Interviewer: Which surface of the target does this antibody cover?

Designer: The target is ubiquitin-related modifier 1. The antibody's variable domains cover a largely hydrophobic face of its sheet, the neighbouring loops and helices, and its tail, which ends in two glycines.

Interviewer: The target sequence is: MSGLVSVKVEFSGGLELLFDNQRSHRVSVPSHVSTSGKKTLNNNEGTDAGEGRPADLAHLILWLRDNLLKEREELFVENGTVRPGILVLVNDTDWELEGEGDYQLRDGDDIVFISTLHGG

The starting heavy and light chains are: VH: EVQLVESGAEVKKPGSSVKVSCKASGGSSEIVAYSWVRQAPGQGLEWMGRIIHTYDVTRYAQKFQGRVTITADESTSTAYMELSSLRSEDTAVYYCARYGGDLFDVESNYWGQGTTVTVSS VL: QSALTQPASVSGSLGQSVTISCTGTSSDGGTDMPVSWYQQHPGKAPNLMIYDTTRPSGVSNRFSGSKSGNTASLTISGLQAEDEADYYCSSITSKNVRVFGGGTKLTVL

In silico complex, binder last:
Amino acid sequence: MSGLVSVKVEFSGGLELLFDNQRSHRVSVPSHVSTSGKKTLNNNEGTDAGEGRPADLAHLILWLRDNLLKEREELFVENGTVRPGILVLVNDTDWELEGEGDYQLRDGDDIVFISTLHGG
Amino acid sequence: EVQLVESGAEVKKPGSSVKVSCKASGGSSEIVAYSWVRQAPGQGLEWMGRIIHTYDVTRYAQKFQGRVTITADESTSTAYMELSSLRSEDTAVYYCARYGGDLFDVESNYWGQGTTVTVSS
Amino acid sequence: QSALTQPASVSGSLGQSVTISCTGTSSDGGTDMPVSWYQQHPGKAPNLMIYDTTRPSGVSNRFSGSKSGNTASLTISGLQAEDEADYYCSSITSKNVRVFGGGTKLTVL
Repeated sequence: MSGLVSVKVEFSGGLELLFDNQRSHRVSVPSHVSTSGKKTLNNNEGTDAGEGRPADLAHLILWLRDNLLKEREELFVENGTVRPGILVLVNDTDWELEGEGDYQLRDGDDIVFISTLHGG
Repeated sequence: EVQLVESGAEVKKPGSSVKVSCKASGGSSEIVAYSWVRQAPGQGLEWMGRIIHTYDVTRYAQKFQGRVTITADESTSTAYMELSSLRSEDTAVYYCARYGGDLFDVESNYWGQGTTVTVSS
Repeated sequence: QSALTQPASVSGSLGQSVTISCTGTSSDGGTDMPVSWYQQHPGKAPNLMIYDTTRPSGVSNRFSGSKSGNTASLTISGLQAEDEADYYCSSITSKNVRVFGGGTKLTVL
């Protein structure tokens, strides 16, 4: 499907408080994202220049920061990815086993962000 | 309030395994995590790993990867840490700690009394 | 194991203030990591004193945490005899693994 990929996002461990106290969200993001705001970054001389890159979990994280996060972004994102202490599950699997931010989003994916909080 | 009670002291031979339990009693929260921290005699604290019981997700310090297994049993409110291929340098006090609550709740931080494990060569 | 550097010992007189430093590096998991502080008396489990700059309700307001650059600081004002203990800083890496500093022995004179 060109255009959009739809995923379910859940926040837990208190993170939902940063998102209007809503635990579950259905999110649709572009299936391809432009790099640095240039649709011709790689020029149209190549096969992929006009499409950008496939949306991955790293892009979703920043999309959530930019579009749904209501406050205290430092508690969710640090250095372009989730803040340390936040665990990420992709379809009930630790994202560490799925390539972390490089995981390519698929329609119907379930993504969970869990704050581990203090001491853990 | 939550109380954590760890299993009793153990004396082990090199090459064997130890499994320490940590039983929680009292209140609980929706998110429960258990961490294991050890302390060799006269030394500092060393984090071993954590399980987020609610989601069955674990992380281990690189030093212990392949030798440690952390599990939890919700029905008994008990966490376990098993360390295999024991060496004399594994002689330490092993603490469990339990964390729960939301992002802003620092009150849910509880520690067991510590379990002394002695590995005699 | 530790990428967090603390002084081995600090001392202060009753009623005065002391500060314990904890210095990390940005290459270990980022530049703005929350730092926790633990107090440990001999033979006892550690006790959380500060998470980042937040103090648990049961902890005296004489304890405060601050951070500047890659250095976190625990300040204890109005020193009392019972403050004599070992103090550990702790942080979490970008791989979601926790680390502890080497510990600081506080002596109250």

How should I read the effects of substitutions?

Designer: The structures and the outcomes judged from their interfaces are all computed, not measured. Numbering is sequential along each chain. Residues marked heavy or light are the antibody's, and all others are the target's.

Interviewer: Does heavy I52S/V106Y compromise binding relative to the starting design?

Designer: Yes, it is predicted to. Heavy Ile52 rests against Leu87 and Thr116, which serine hardly reaches, and heavy Tyr106 finds no lasting partner. The pose shifts, and heavy Leu103 loses its backbone hydrogen bond with Gly13. Either substitution could be responsible.

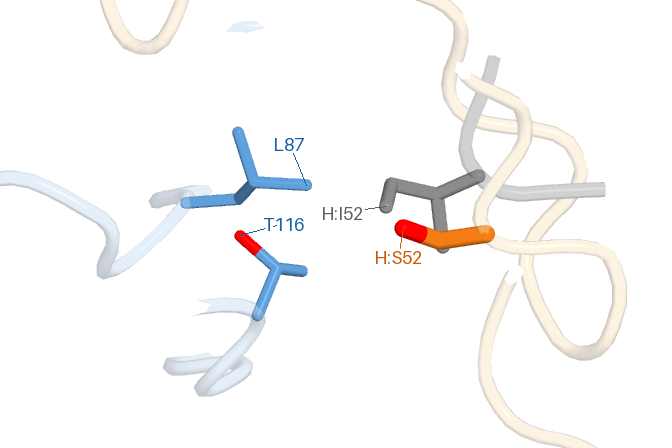
Heavy I52S beside Leu87 and Thr116, with the old side chain gray, the new one orange and target residues blue. In every panel, a dashed line is a polar contact in that particular model; the text follows the consensus of the predictions, so the two can differ.

Interviewer: Might heavy D102N make this a weaker binder?

Designer: Stronger, in fact, by prediction, so it becomes the best design so far. Both side chains lie against Gly14, but the backbone of heavy Gly101 now hydrogen-bonds to His118. Removing the charge may help this loop settle beside the tail.

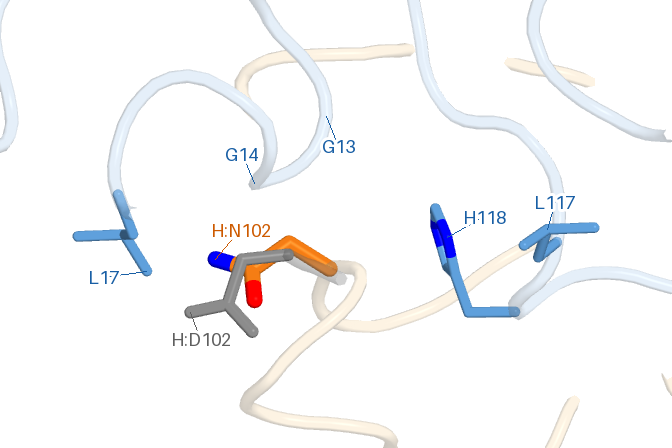
Heavy D102N near the target's Gly13, Gly14 and His118.

Interviewer: How is binding affected by heavy Y99N?

Designer: Very negatively, in the model. The tyrosine lies along Thr116, His118 and Gly119, whereas asparagine keeps no stable contact. Hydrogen bonds from other residues to His118 and Gly120 also disappear, suggesting that the ring holds the tail in place.

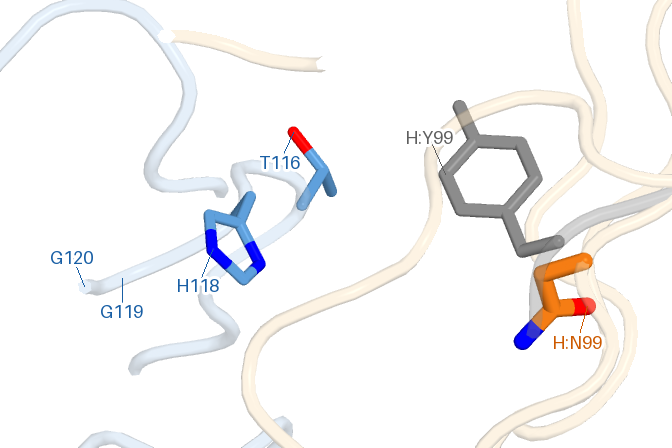
Heavy Y99N with the target's Thr116, His118, Gly119 and Gly120.

Interviewer: Consider heavy I52M/Y99L. Does it raise, lower or preserve binding?

Designer: It lowers predicted binding sharply. Methionine fits against Ile114 and Thr116, and leucine touches Gly119 and Gly120, but the same two hydrogen bonds to the tail vanish. Leucine probably cannot replace the broad ring, though this step does not isolate it.

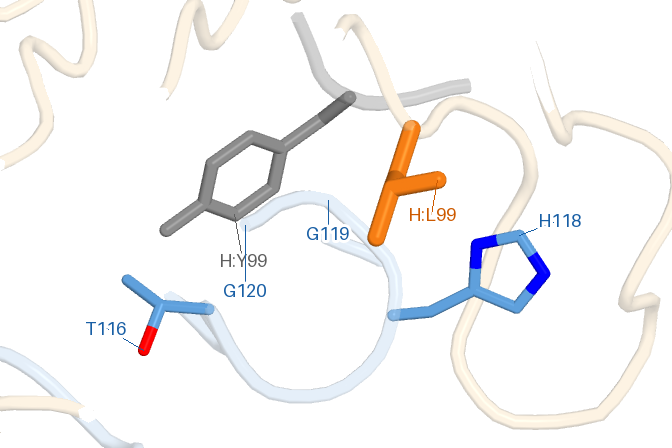
Heavy Y99L with the target's Thr116, His118, Gly119 and Gly120.

Interviewer: Does heavy N102S/light T31Y reduce affinity?

Designer: Yes, it reduces the expected affinity. Heavy Ser102 trades contact with Gly14 for a backbone hydrogen bond to His118. Light Thr31 hydrogen-bonds to Asn79 and leans on Pro84, while the bulkier tyrosine only grazes Glu78, which may contribute to the loss.

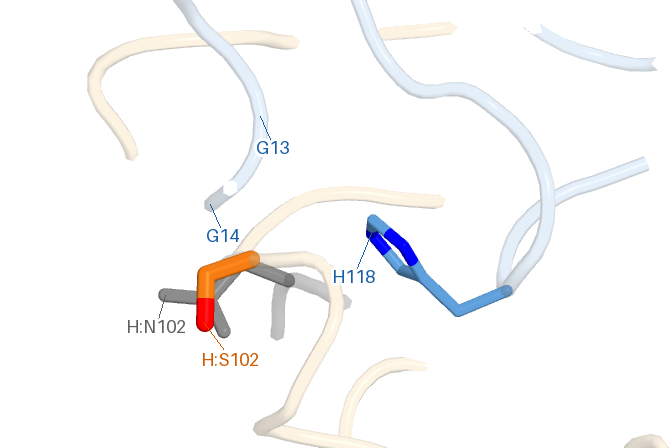
Heavy N102S near the target's Gly13, Gly14 and His118.

Interviewer: Does heavy Y55F compromise binding relative to the best design so far?

Designer: Yes, modelled binding suffers. Phenylalanine still covers Leu89, Val112 and Ile114, but lacks the hydroxyl that hydrogen-bonds to Ser12. This hydrophobic patch has a polar edge, and tyrosine appears to satisfy both parts.

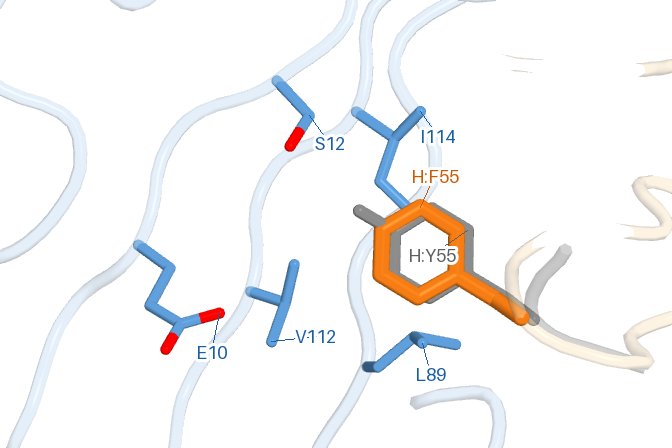
Heavy Y55F among the target's Ser12, Leu89, Val112 and Ile114.

Interviewer: I wonder whether light T31R/N96L makes it a weaker binder.

Designer: Yes, a far weaker one, as computed. Arginine gives up the threonine's bond to Asn79 and most of its contact with Pro84. Leucine touches Gly85 and Leu87 but cannot reproduce the asparagine's hydrogen bond to the Ile86 backbone. Losing two polar anchors together plausibly explains the drop.

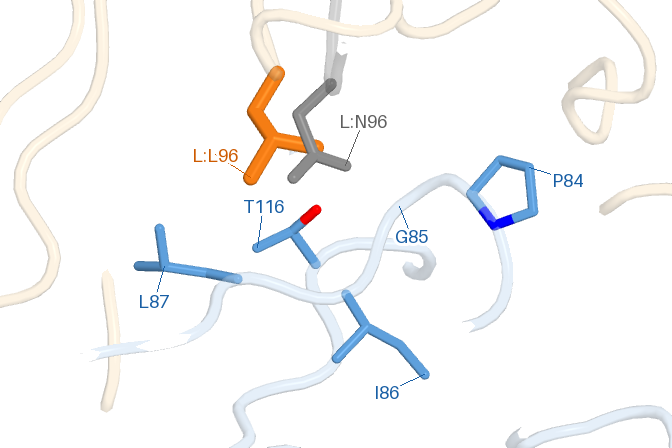
Light N96L beside the target's Gly85, Ile86 and Leu87.

Interviewer: How is binding affected by heavy I52V/light N96H?

Designer: It isn't, really, in the prediction, so the pair is not kept. Valine sits against Leu87, and histidine hydrogen-bonds to the backbone of Gly85 in place of Ile86. Each position keeps its general chemistry, which may be why the pair is tolerated.

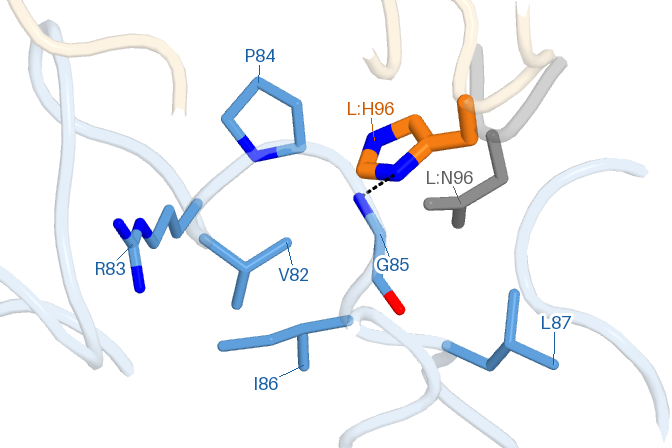
Light N96H beside the target's Pro84, Gly85 and Ile86.

Interviewer: Consider heavy R50K/light G29N. Does binding rise, fall or hold?

Designer: Predicted binding falls. Arginine and lysine both merely brush Thr116, and the asparagine loses glycine's faint contact with Asn79. Light Thr31 leaves Pro84, but other contacts form, so the contacts offer no clear explanation.

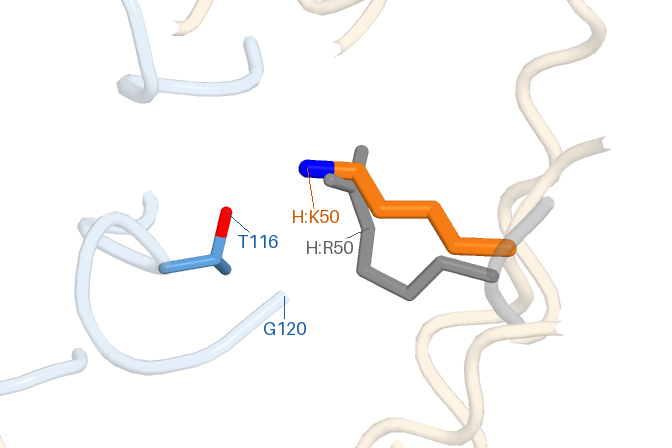
Heavy R50K near the target's Thr116 and Gly120.

Interviewer: Does heavy R50Y/light I92G reduce affinity?

Designer: Yes, the computed result is far worse. Beforehand, light Ile92 rests on Gly85 and heavy Arg50 skims Thr116. Afterwards, the antibody cannot be placed reliably on the target, so there are no new contacts to interpret.

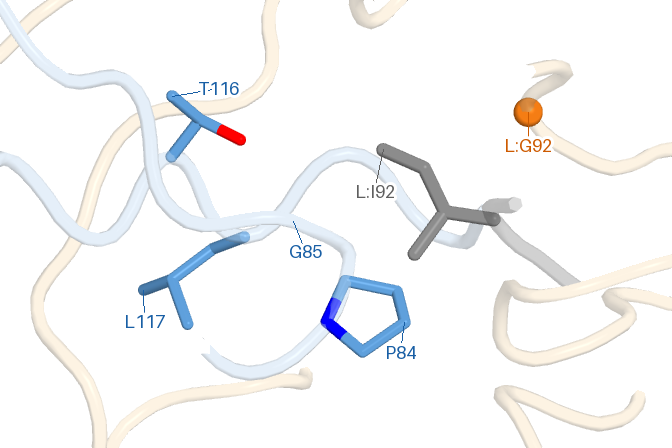
Light I92G with the target's Pro84, Gly85, Thr116 and Leu117.

Interviewer: Does heavy R59Y/N102S compromise binding?

Designer: Yes, according to the model. Heavy Arg59 forms salt bridges with Asp94 and Glu96. Tyrosine hydrogen-bonds to Asp94 and touches Leu87, but offers that acidic pair no positive charge. Serine also loosens the contact with Gly14, and hydrogen bonds to Ser12 and Gly13 are lost elsewhere, so charge may be only part of the cause.

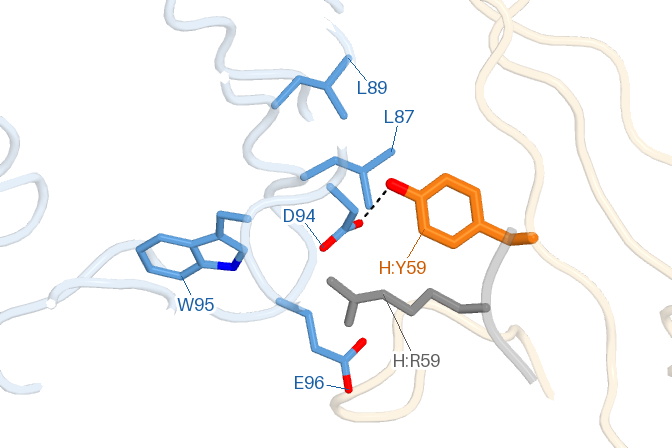
Heavy R59Y near the target's Leu87, Asp94 and Glu96.

Interviewer: Could you tell me whether heavy G101L/L103M weakens the binder?

Designer: It strengthens predicted binding, and both substitutions are carried forward. Methionine keeps the backbone bond with Gly13 and the contact with Gly14, while also reaching Leu15, Leu75 and Ser115. Heavy Leu101 loses glycine's backbone bond to His118 and makes only glancing contacts. The flexible methionine may fit this mostly nonpolar spot better, but the two effects cannot be separated.

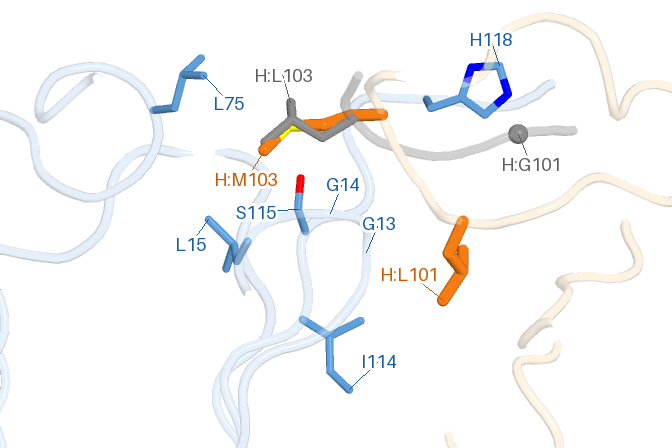
Heavy G101L/L103M among the target's Gly13, Leu15, Leu75, Ile114 and Ser115.

Interviewer: How is binding affected by heavy N109E/light M33S?

Designer: Positively, in the prediction, making this the best design so far. Heavy Glu109 reaches Gly119, where asparagine has no regular contact. Light Ser33 exchanges methionine's packing against Pro84 and Leu117 for a hydrogen bond to Arg83. Heavy Leu101 also settles onto Gly13 and Ile114, so the benefit may be partly indirect.

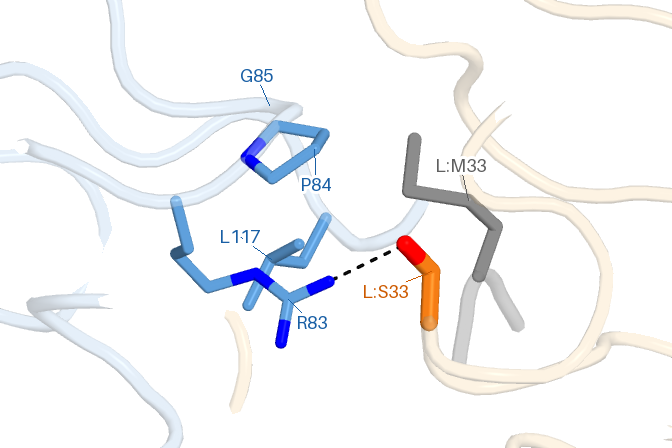
Light M33S beside the target's Arg83, Pro84 and Leu117.

Interviewer: Consider light R98Q. Does it raise, lower or preserve binding?

Designer: It lowers modelled binding. Arginine hydrogen-bonds to the backbone from Thr116 through Gly119 and lies against both terminal glycines. Glutamine makes no persistent contact, probably because it is shorter and has fewer hydrogen-bond donors.

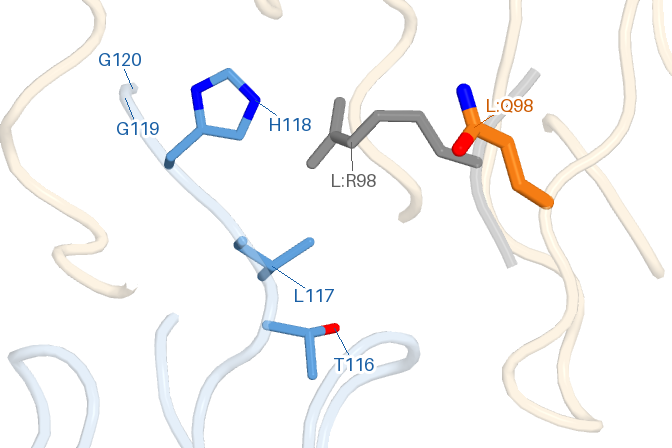
Light R98Q along the target's tail, from Thr116 to Gly120.

Interviewer: Which design is best overall?

Designer: The one carrying heavy G101L/D102N/L103M/N109E and light M33S, which is predicted to bind far better than the start. Its sequence is: VH: EVQLVESGAEVKKPGSSVKVSCKASGGSSEIVAYSWVRQAPGQGLEWMGRIIHTYDVTRYAQKFQGRVTITADESTSTAYMELSSLRSEDTAVYYCARYGLNMFDVESEYWGQGTTVTVSS VL: QSALTQPASVSGSLGQSVTISCTGTSSDGGTDSPVSWYQQHPGKAPNLMIYDTTRPSGVSNRFSGSKSGNTASLTISGLQAEDEADYYCSSITSKNVRVFGGGTKLTVL

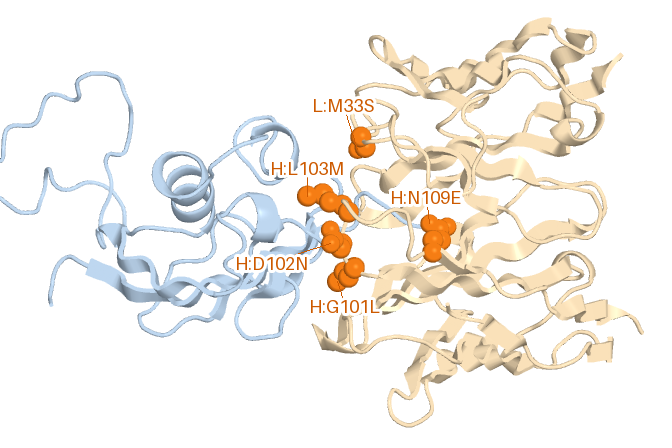
The final complex, with the target pale blue, the binder pale orange and side chains that differ from the start as orange spheres.

Interviewer: What does this target want from a binder?

Designer: The predictions favor holding its tail with an aromatic ring at heavy Tyr99 and a long hydrogen-bond donor at light Arg98. On the sheet, they favor heavy Tyr55 with its hydroxyl intact, and beside Gly14, neutral heavy Asn102 over aspartate. Single substitutions support each of these.

Paired substitutions suggest, less firmly, hydrophobic side chains at heavy positions 52, 101 and 103, a positive heavy Arg59 facing Asp94, and a polar side chain at light position 96 to meet the target's backbone. Heavy Glu109 and light Ser33 are favored together.

The predictions argue against shortening the side chains that hold the tail, or trading the polar anchors on Ser12, Asp94 and the backbone around Gly85 for extra hydrophobic contact.